The nanobody covers a patch of a bacterial JAB domain-containing protein where a helix lies beside a loop. The helix offers a mix of polar and hydrophobic side chains, while the loop presents an isoleucine, a cysteine and acidic residues. At the start, the binder's CDR3 rests along the helix, and its CDR1 and CDR2 gather around the loop.

Target sequence: MNFRIDSDGLLKISEKALSVLQQYRQVGSRDKEAGGVLLGRYIQSSRDIVVDLVTHPMKHDIRKRYFFKKCREDHQNIVQTLWEESDGTCNYLGEWHSHPETFPSPSSHDIKEWKKVIEHTICDSDKLFFIIVGTKSIDVWVGCRTSLEIKKMIRC

Starting nanobody: QVQLVESGGGLVQAGGSLRLSCAASGFGNSINSMWWYRQAPGKEREWVAAITWRGGRTWYADSVKGRFTISRDNAKNTVYLQMNSLKPEDTAVYYCNVQLSPAGLADNGYWGQGTQVTVSA

Modelled complex:
């Protein structure tokens, strides 16, 4: 599953990452909101970015029908482990969460939280990615650190 | 053993300048970014500026934009804060902070002990 970053680059969601996102669609009326972080690589020979995997909801996460709050330490431990195992090539790329709607848009709360992440995550990359998993959709937004703009990406 | 040592603080008149330094030792190649924070008496610690270690990208709090410049010397593992056009409101203890790779969710940084900056009217 691919999304356009700009004229030269794609965000590529791997089959492994996509499988996890699809597992947590809130298709049942009692399904709780899920979320996690995006992990993957900047492709050295292009402007492409690959989401190799995502973290799952974890034991100490708070999950409700319309609310998800990750235990940051638990997810960061996974980020740290994969960064070490990949010799620094697997990095934090952003975050994901589910919505119980078919084609959800981010709420005002989502936008506010995404802006905080963009402002406080210091890295050489200018972009962070945010995935919303609806019951029949997976859509991606890109946040630009220099402009603080958040834009919906185009699937291609 | 890791260590952060700030220096360059002191007393200066309003409109004056100071240059702070923070030397980092014991971190090897694990530094992701370095930050300057400040804390005035009775107030919460606030961030001032940040720089990415490898790419040298910089960010500033609105209160210091155009007056302060953060820079680094990777060979010396040192970050600098050039503070120009100082105001009495800039009076604080200035702290250096190192954030280690990888960038992510948790603040796992290391703090220096701080250096006092006092700006007289």

Residues are numbered sequentially along each chain, not by an antibody scheme. All structures and changes in binding here are computed rather than measured.

## Round 1: Trp35→His

The CDR1 edit Trp35→His is predicted to boost binding and is carried forward. Histidine sits against the target's Ile122, as tryptophan did. The binder's Arg57 gains a hydrogen bond to the backbone of target Ser125, though it also nears the like-charged target Arg145. The smaller ring may let the binder settle differently on the loop.

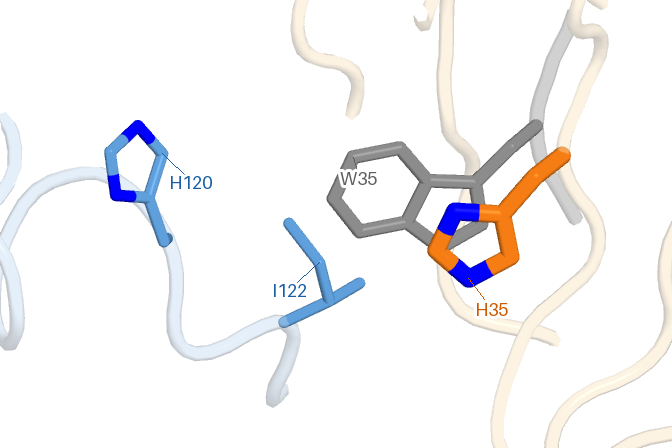
Trp35→His, with the old side chain in gray, the new one in orange, and target His120 and Ile122 in blue. The close-ups each come from a single predicted structure, whose polar contacts are dashed; a bond that most other predictions lack is treated as absent in the text.

## Round 2: Ser33→Thr

Ser33→Thr, also in CDR1, ranks worse and is dropped. Threonine packs against target Ile122, which serine only grazed, but the binder's Thr52 loses its contact there and its Arg57 loses the bond to target Ser125. The extra methyl group may crowd an occupied spot.

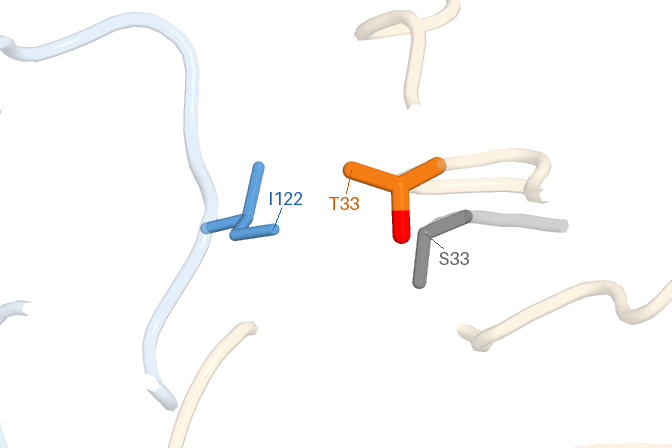
Ser33→Thr beside target Ile122.

## Round 3: Asn32→Trp and Asn108→Asp

With Asn32→Trp in CDR1 and Asn108→Asp in CDR3, the modelled interaction gets weaker, so the pair is set aside. Tryptophan keeps the hydrogen bond to the backbone of target Ile122 and adds packing against target Trp83, Asn91 and Cys123. Aspartate finds no steady partner, where asparagine brushed target Gln76 and Gln80.

The pose shifts, and the binder's His35, Ser101 and Pro102 each lose packing. Neither edit can be blamed alone.

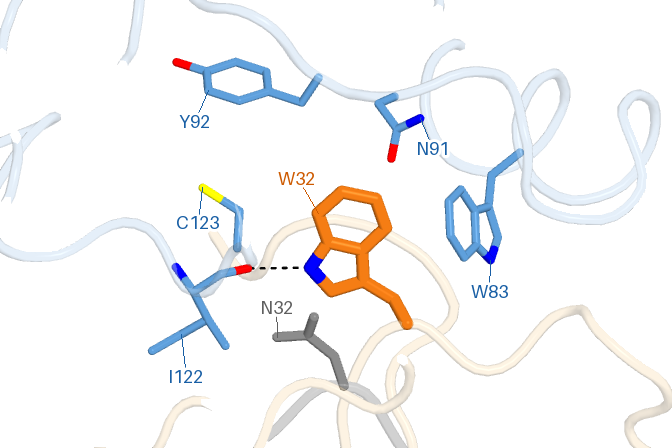
Asn32→Trp among target Trp83, Asn91, Ile122 and Cys123.

## Round 4: Asn32→Trp and Ser101→Pro

Pairing Asn32→Trp with Ser101→Pro in CDR3 ranks far better, and both join His35 in the best design so far. Tryptophan again reaches target Trp83, Asn91 and Cys123. Proline keeps serine's contact with target Trp83, adds packing against Gln80 and hydrogen-bonds through its backbone to Gln76.

The pose shifts here too. The binder's Pro102 leaves the helix, while its Asn29 and Ser30 meet target Glu84 and its Ile31 backbone bonds to target Trp83.

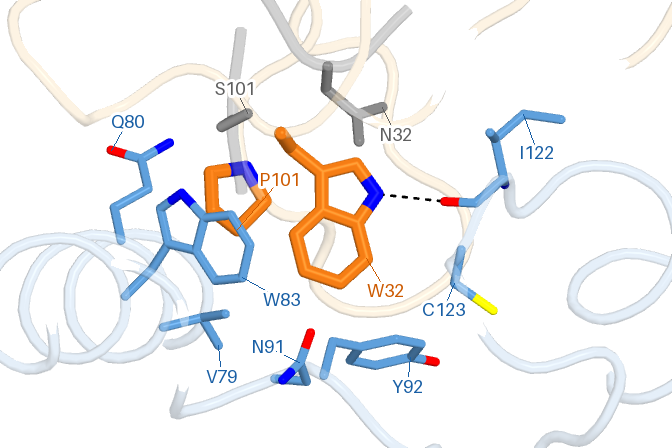
Asn32→Trp and Ser101→Pro with target Gln80, Trp83, Asn91 and Cys123.

## Round 5: Pro101→Ser

The reversal Pro101→Ser is predicted to diminish binding sharply, so proline stays. Serine still bonds to target Gln76 but does not pack against Gln80 or Trp83, and the binder's Ala103 loses target Lys70 and His75. This isolates proline's importance in this design. Its ring probably both covers the helix and holds CDR3 in shape.

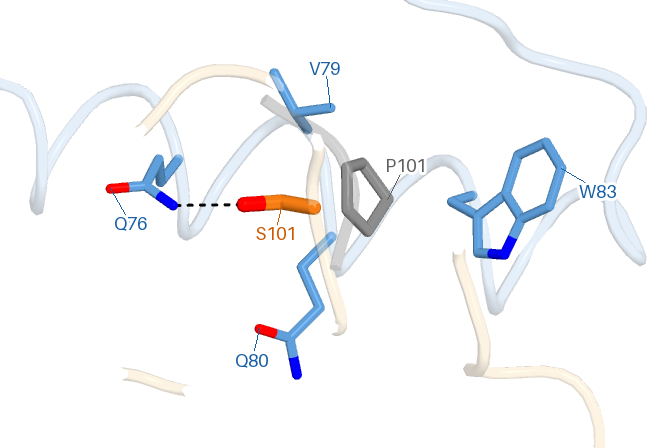
Pro101→Ser facing target Gln76, Gln80 and Trp83.

## Round 6: Leu100→Tyr and Pro101→Met

The CDR3 edits Leu100→Tyr and Pro101→Met rank far worse and are discarded. Leucine and proline both lay against target Gln80. The variant cannot be placed reliably on the target, so there are no new contacts to explain the result.

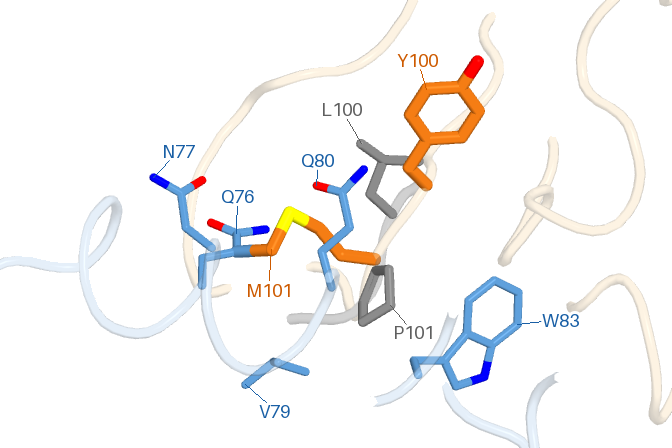
Leu100→Tyr and Pro101→Met with target Gln76, Gln80 and Trp83.

## Round 7: Pro101→Asp

The modelled interaction gets much weaker with Pro101→Asp, and proline again stays. Aspartate touches target Gln76 but loses the backbone bond to it, along with the packing against Gln80 and Trp83. The binder's Ile31 and Ala103 lose backbone bonds too. Like serine, aspartate seems unable to replace a rigid, nonpolar ring.

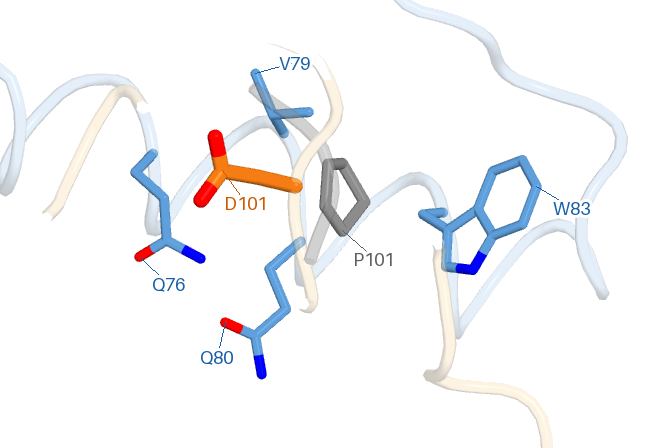
Pro101→Asp near target Gln76, Gln80 and Trp83.

## Round 8: Pro102→Met and Ala106→Glu

Together, Pro102→Met and Ala106→Glu in CDR3 rank far worse and are not kept. Methionine extends proline's contact with target Tyr92 to Val37, Gln76 and Val79, and glutamate turns alanine's contact with target Arg72 into a salt bridge. However, the binder's Ala103 loses target Lys70 and His75, and its Trp32 loses target Asn91. The new contacts may cost more in fit than they return.

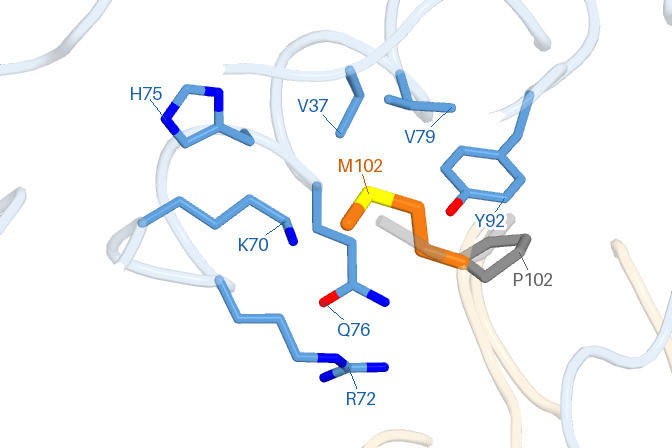
Pro102→Met among target Val37, Gln76, Val79 and Tyr92.

## Round 9: Ile31→Phe and Gly55→Ser

Ile31→Phe in CDR1 and Gly55→Ser in CDR2 are predicted to diminish binding greatly, and both are dropped. Phenylalanine only skims target Trp83, without isoleucine's backbone bond. Serine replaces glycine's backbone bond to target Asp124 with a side-chain bond and packing, while the binder's Thr52 slips off target Ile122. Either edit could be responsible.

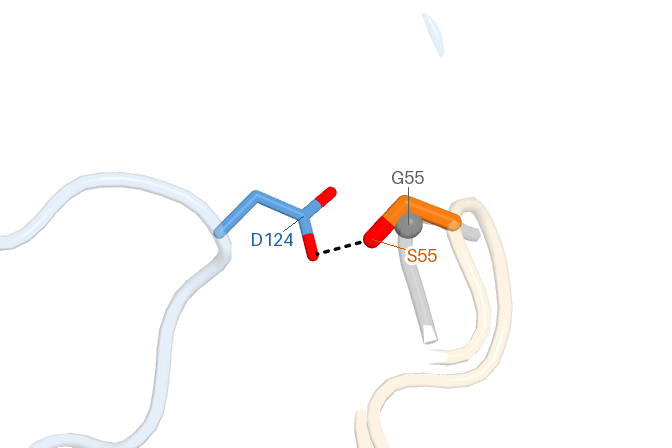
Gly55→Ser next to target Asp124.

## Round 10: Asn108→Arg

Asn108→Arg in CDR3 ranks about the same, leaving the best design so far unchanged. Arginine keeps the contact with target Gln76 and adds hydrogen bonds to Asn77 and Gln80. The binder's Asp107 gains a bond to target His120, but its Ala103 loses the one to target Lys70, so gains and losses may cancel.

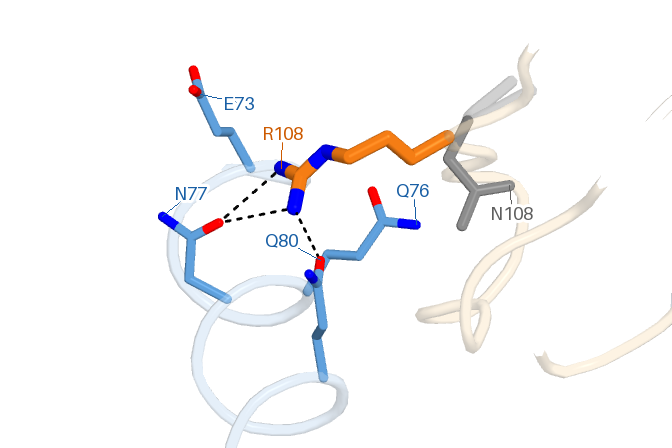
Asn108→Arg alongside target Gln76, Asn77 and Gln80.

## Round 11: Ala103→Asn

Ala103→Asn in CDR3 makes the modelled interaction weaker, so alanine remains. Asparagine keeps the backbone bond to target Lys70 and adds bonds to Arg72 and Gln76, but no longer lies against His75. Those bonds may not repay the cost of taking a larger, polar group out of water.

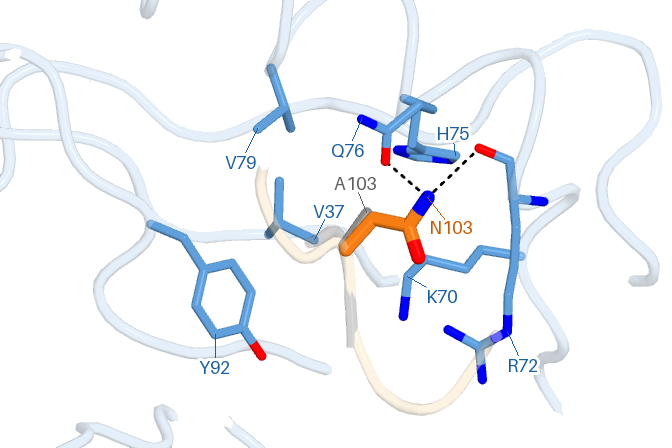
Ala103→Asn amid target Lys70, Arg72, His75 and Gln76.

## Round 12: Trp32→Tyr and Gly104→Ser

The design with Trp32→Tyr in CDR1 and Gly104→Ser in CDR3 ranks far worse and is discarded. Tyrosine still meets target Trp83 and Cys123 but loses Asn91 and the bond to Ile122. Serine gives up glycine's backbone bond to target Glu95, and the binder's Ala103 loses its contacts. Glycine may permit a turn that serine resists, though the two edits cannot be separated.

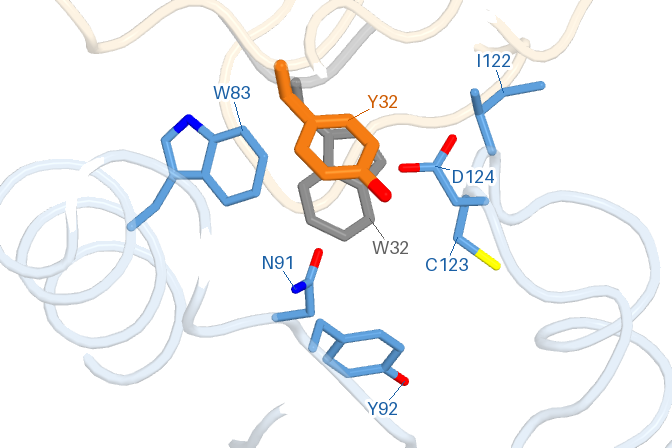
Trp32→Tyr with target Trp83, Asn91, Ile122 and Cys123.

## Round 13: Arg54→Tyr

In CDR2, Arg54→Tyr is predicted to diminish binding steeply and is not adopted. Tyrosine packs against target Trp83 and Gly88, as arginine did, but lacks the hydrogen bond to the Asp87 backbone. The binder's Asn29 trades target Glu84 for a bond to Asp87. Packing alone appears insufficient at position 54.

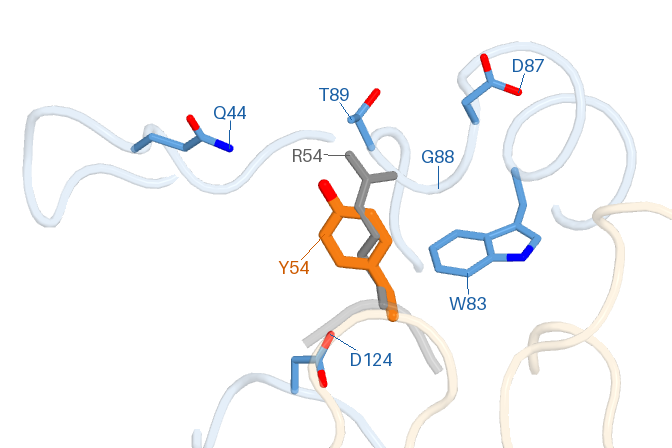
Arg54→Tyr beside target Trp83, Asp87 and Gly88.

## Round 14: Ala103→Tyr

With Ala103→Tyr, the modelled interaction gets far weaker, and alanine stays. The ring spreads to target Val37, Arg72 and Tyr92, but the backbone bond moves from target Lys70 to Gln76, and the binder's Pro102 loses target Tyr92. Taken with asparagine, this suggests that added bulk fits poorly here.

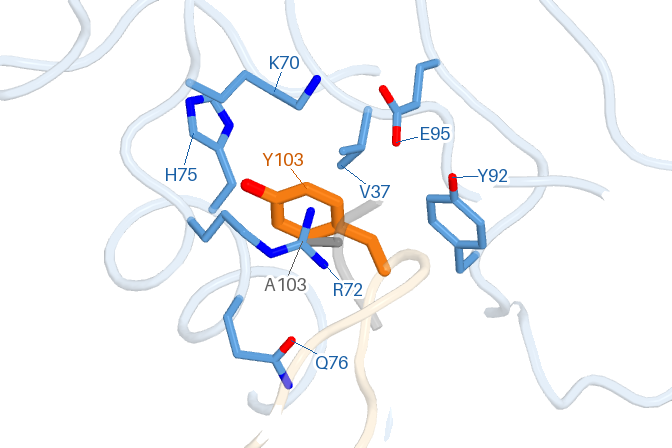
Ala103→Tyr among target Val37, Lys70, Gln76 and Tyr92.

## Round 15: Thr52→Ser and Gly104→Arg

Thr52→Ser in CDR2 plus Gly104→Arg in CDR3 ranks far worse, and neither is kept. Serine preserves the bond to target Asp124 but loses threonine's packing along Ile122, Cys123 and Asp124. Arginine reaches target His120 and Thr121, yet forfeits the backbone bond to Glu95 and brings its positive charge near Arg72. Lost packing and repulsion could both contribute.

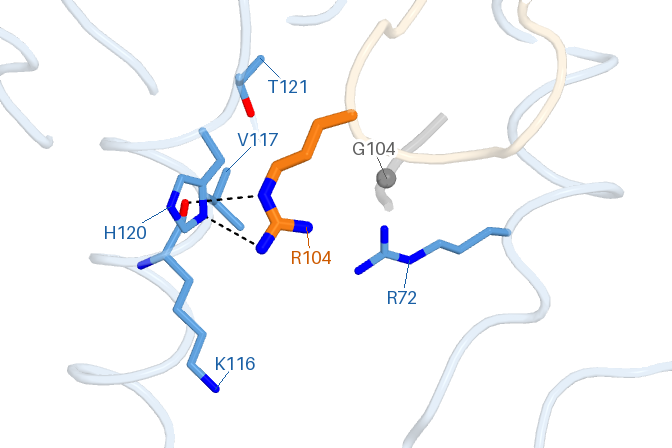
Gly104→Arg near target Arg72, His120 and Thr121, with the old binder laid onto the new pose.

## Round 16: Arg54→Ser

Arg54→Ser is predicted to diminish binding, so arginine remains. Serine gives up target Trp83, Asp87 and Gly88 and bonds instead to Asp124, which loses its bond to the binder's Gly55. Both replacements for this arginine lack the bond to the target's Asp87 backbone, suggesting that a long hydrogen-bond donor matters.

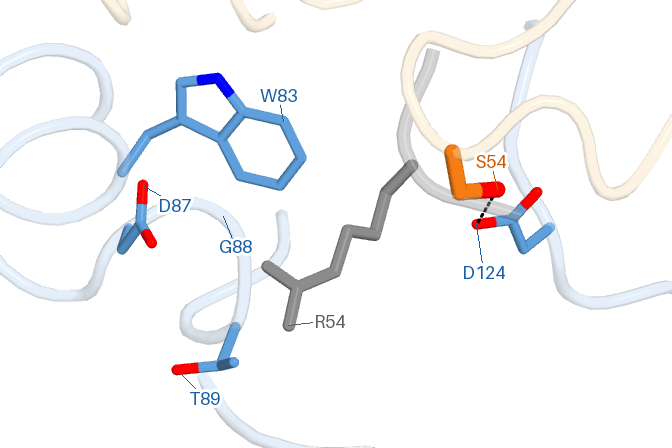
Arg54→Ser with target Trp83, Asp87, Gly88 and Asp124.

## Round 17: Ala106→Gly and Asn108→Asp

The modelled interaction gets stronger with Ala106→Gly and Asn108→Asp in CDR3, and both are carried forward. Glycine only brushes target Arg72, where alanine packed. Aspartate swaps asparagine's contact with target Gln76 for a salt bridge to that same Arg72. The binder's Arg54 loses its contact with target Gly88.

The aspartate had no steady partner in round 3, so its value probably depends on the surrounding loop. Glycine may make room for it, but neither edit is tested alone.

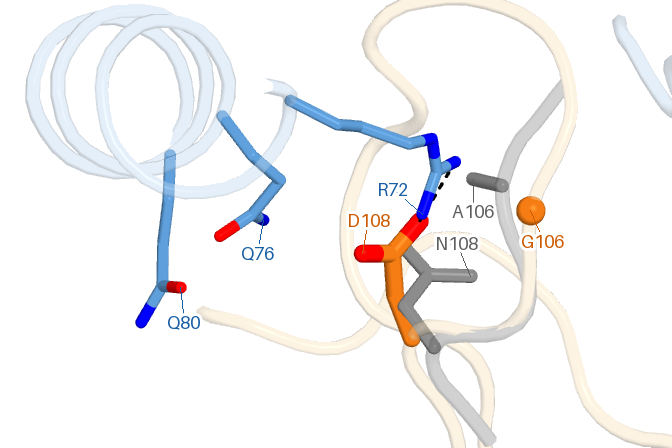
Ala106→Gly and Asn108→Asp with target Arg72, Gln76 and Gln80.

The best design overall carries Asn32→Trp, Trp35→His, Ser101→Pro, Ala106→Gly and Asn108→Asp. It ranks far better than the start, and its interface is predicted with confidence.

Final nanobody: QVQLVESGGGLVQAGGSLRLSCAASGFGNSIWSMHWYRQAPGKEREWVAAITWRGGRTWYADSVKGRFTISRDNAKNTVYLQMNSLKPEDTAVYYCNVQLPPAGLGDDGYWGQGTQVTVSA

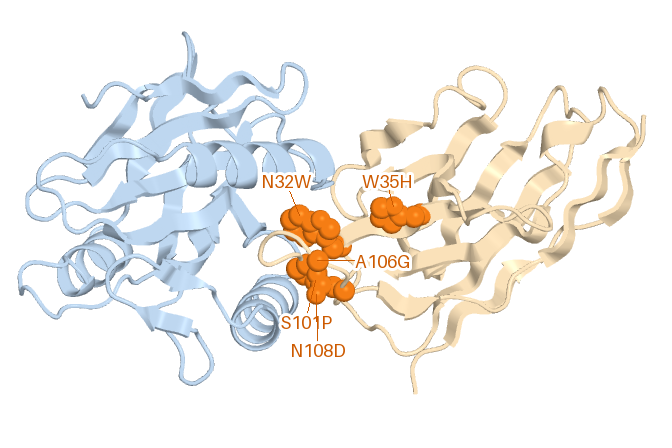
The final complex, with the target in pale blue, the binder in pale orange and the side chains that differ from the start as orange spheres.

## What this target wants

Along the target's helix, the predictions favor a compact CDR3 that hydrogen-bonds through its backbone. The clearest preferences are proline at binder position 101, against target Gln80 and Trp83, and a small alanine at 103, bonded to target Lys70. Paired edits also support proline at 102, glycine at 104, and glycine at 106 with an aspartate at 108 facing target Arg72.

In CDR1 and CDR2, they favor histidine over tryptophan at 35, serine over threonine at 33, and an arginine at 54 that reaches the target's Asp87 backbone. The binder's Trp32 bridges target Trp83 and Cys123, while its Thr52 and Gly55 hold target Asp124, though the evidence for these three comes from paired edits.

The predictions argue against replacing the binder's Pro101, adding bulk at positions 102 to 104, or placing positive charge beside target Arg72. On this surface, extra side-chain contacts tend not to help when they displace existing backbone hydrogen bonds.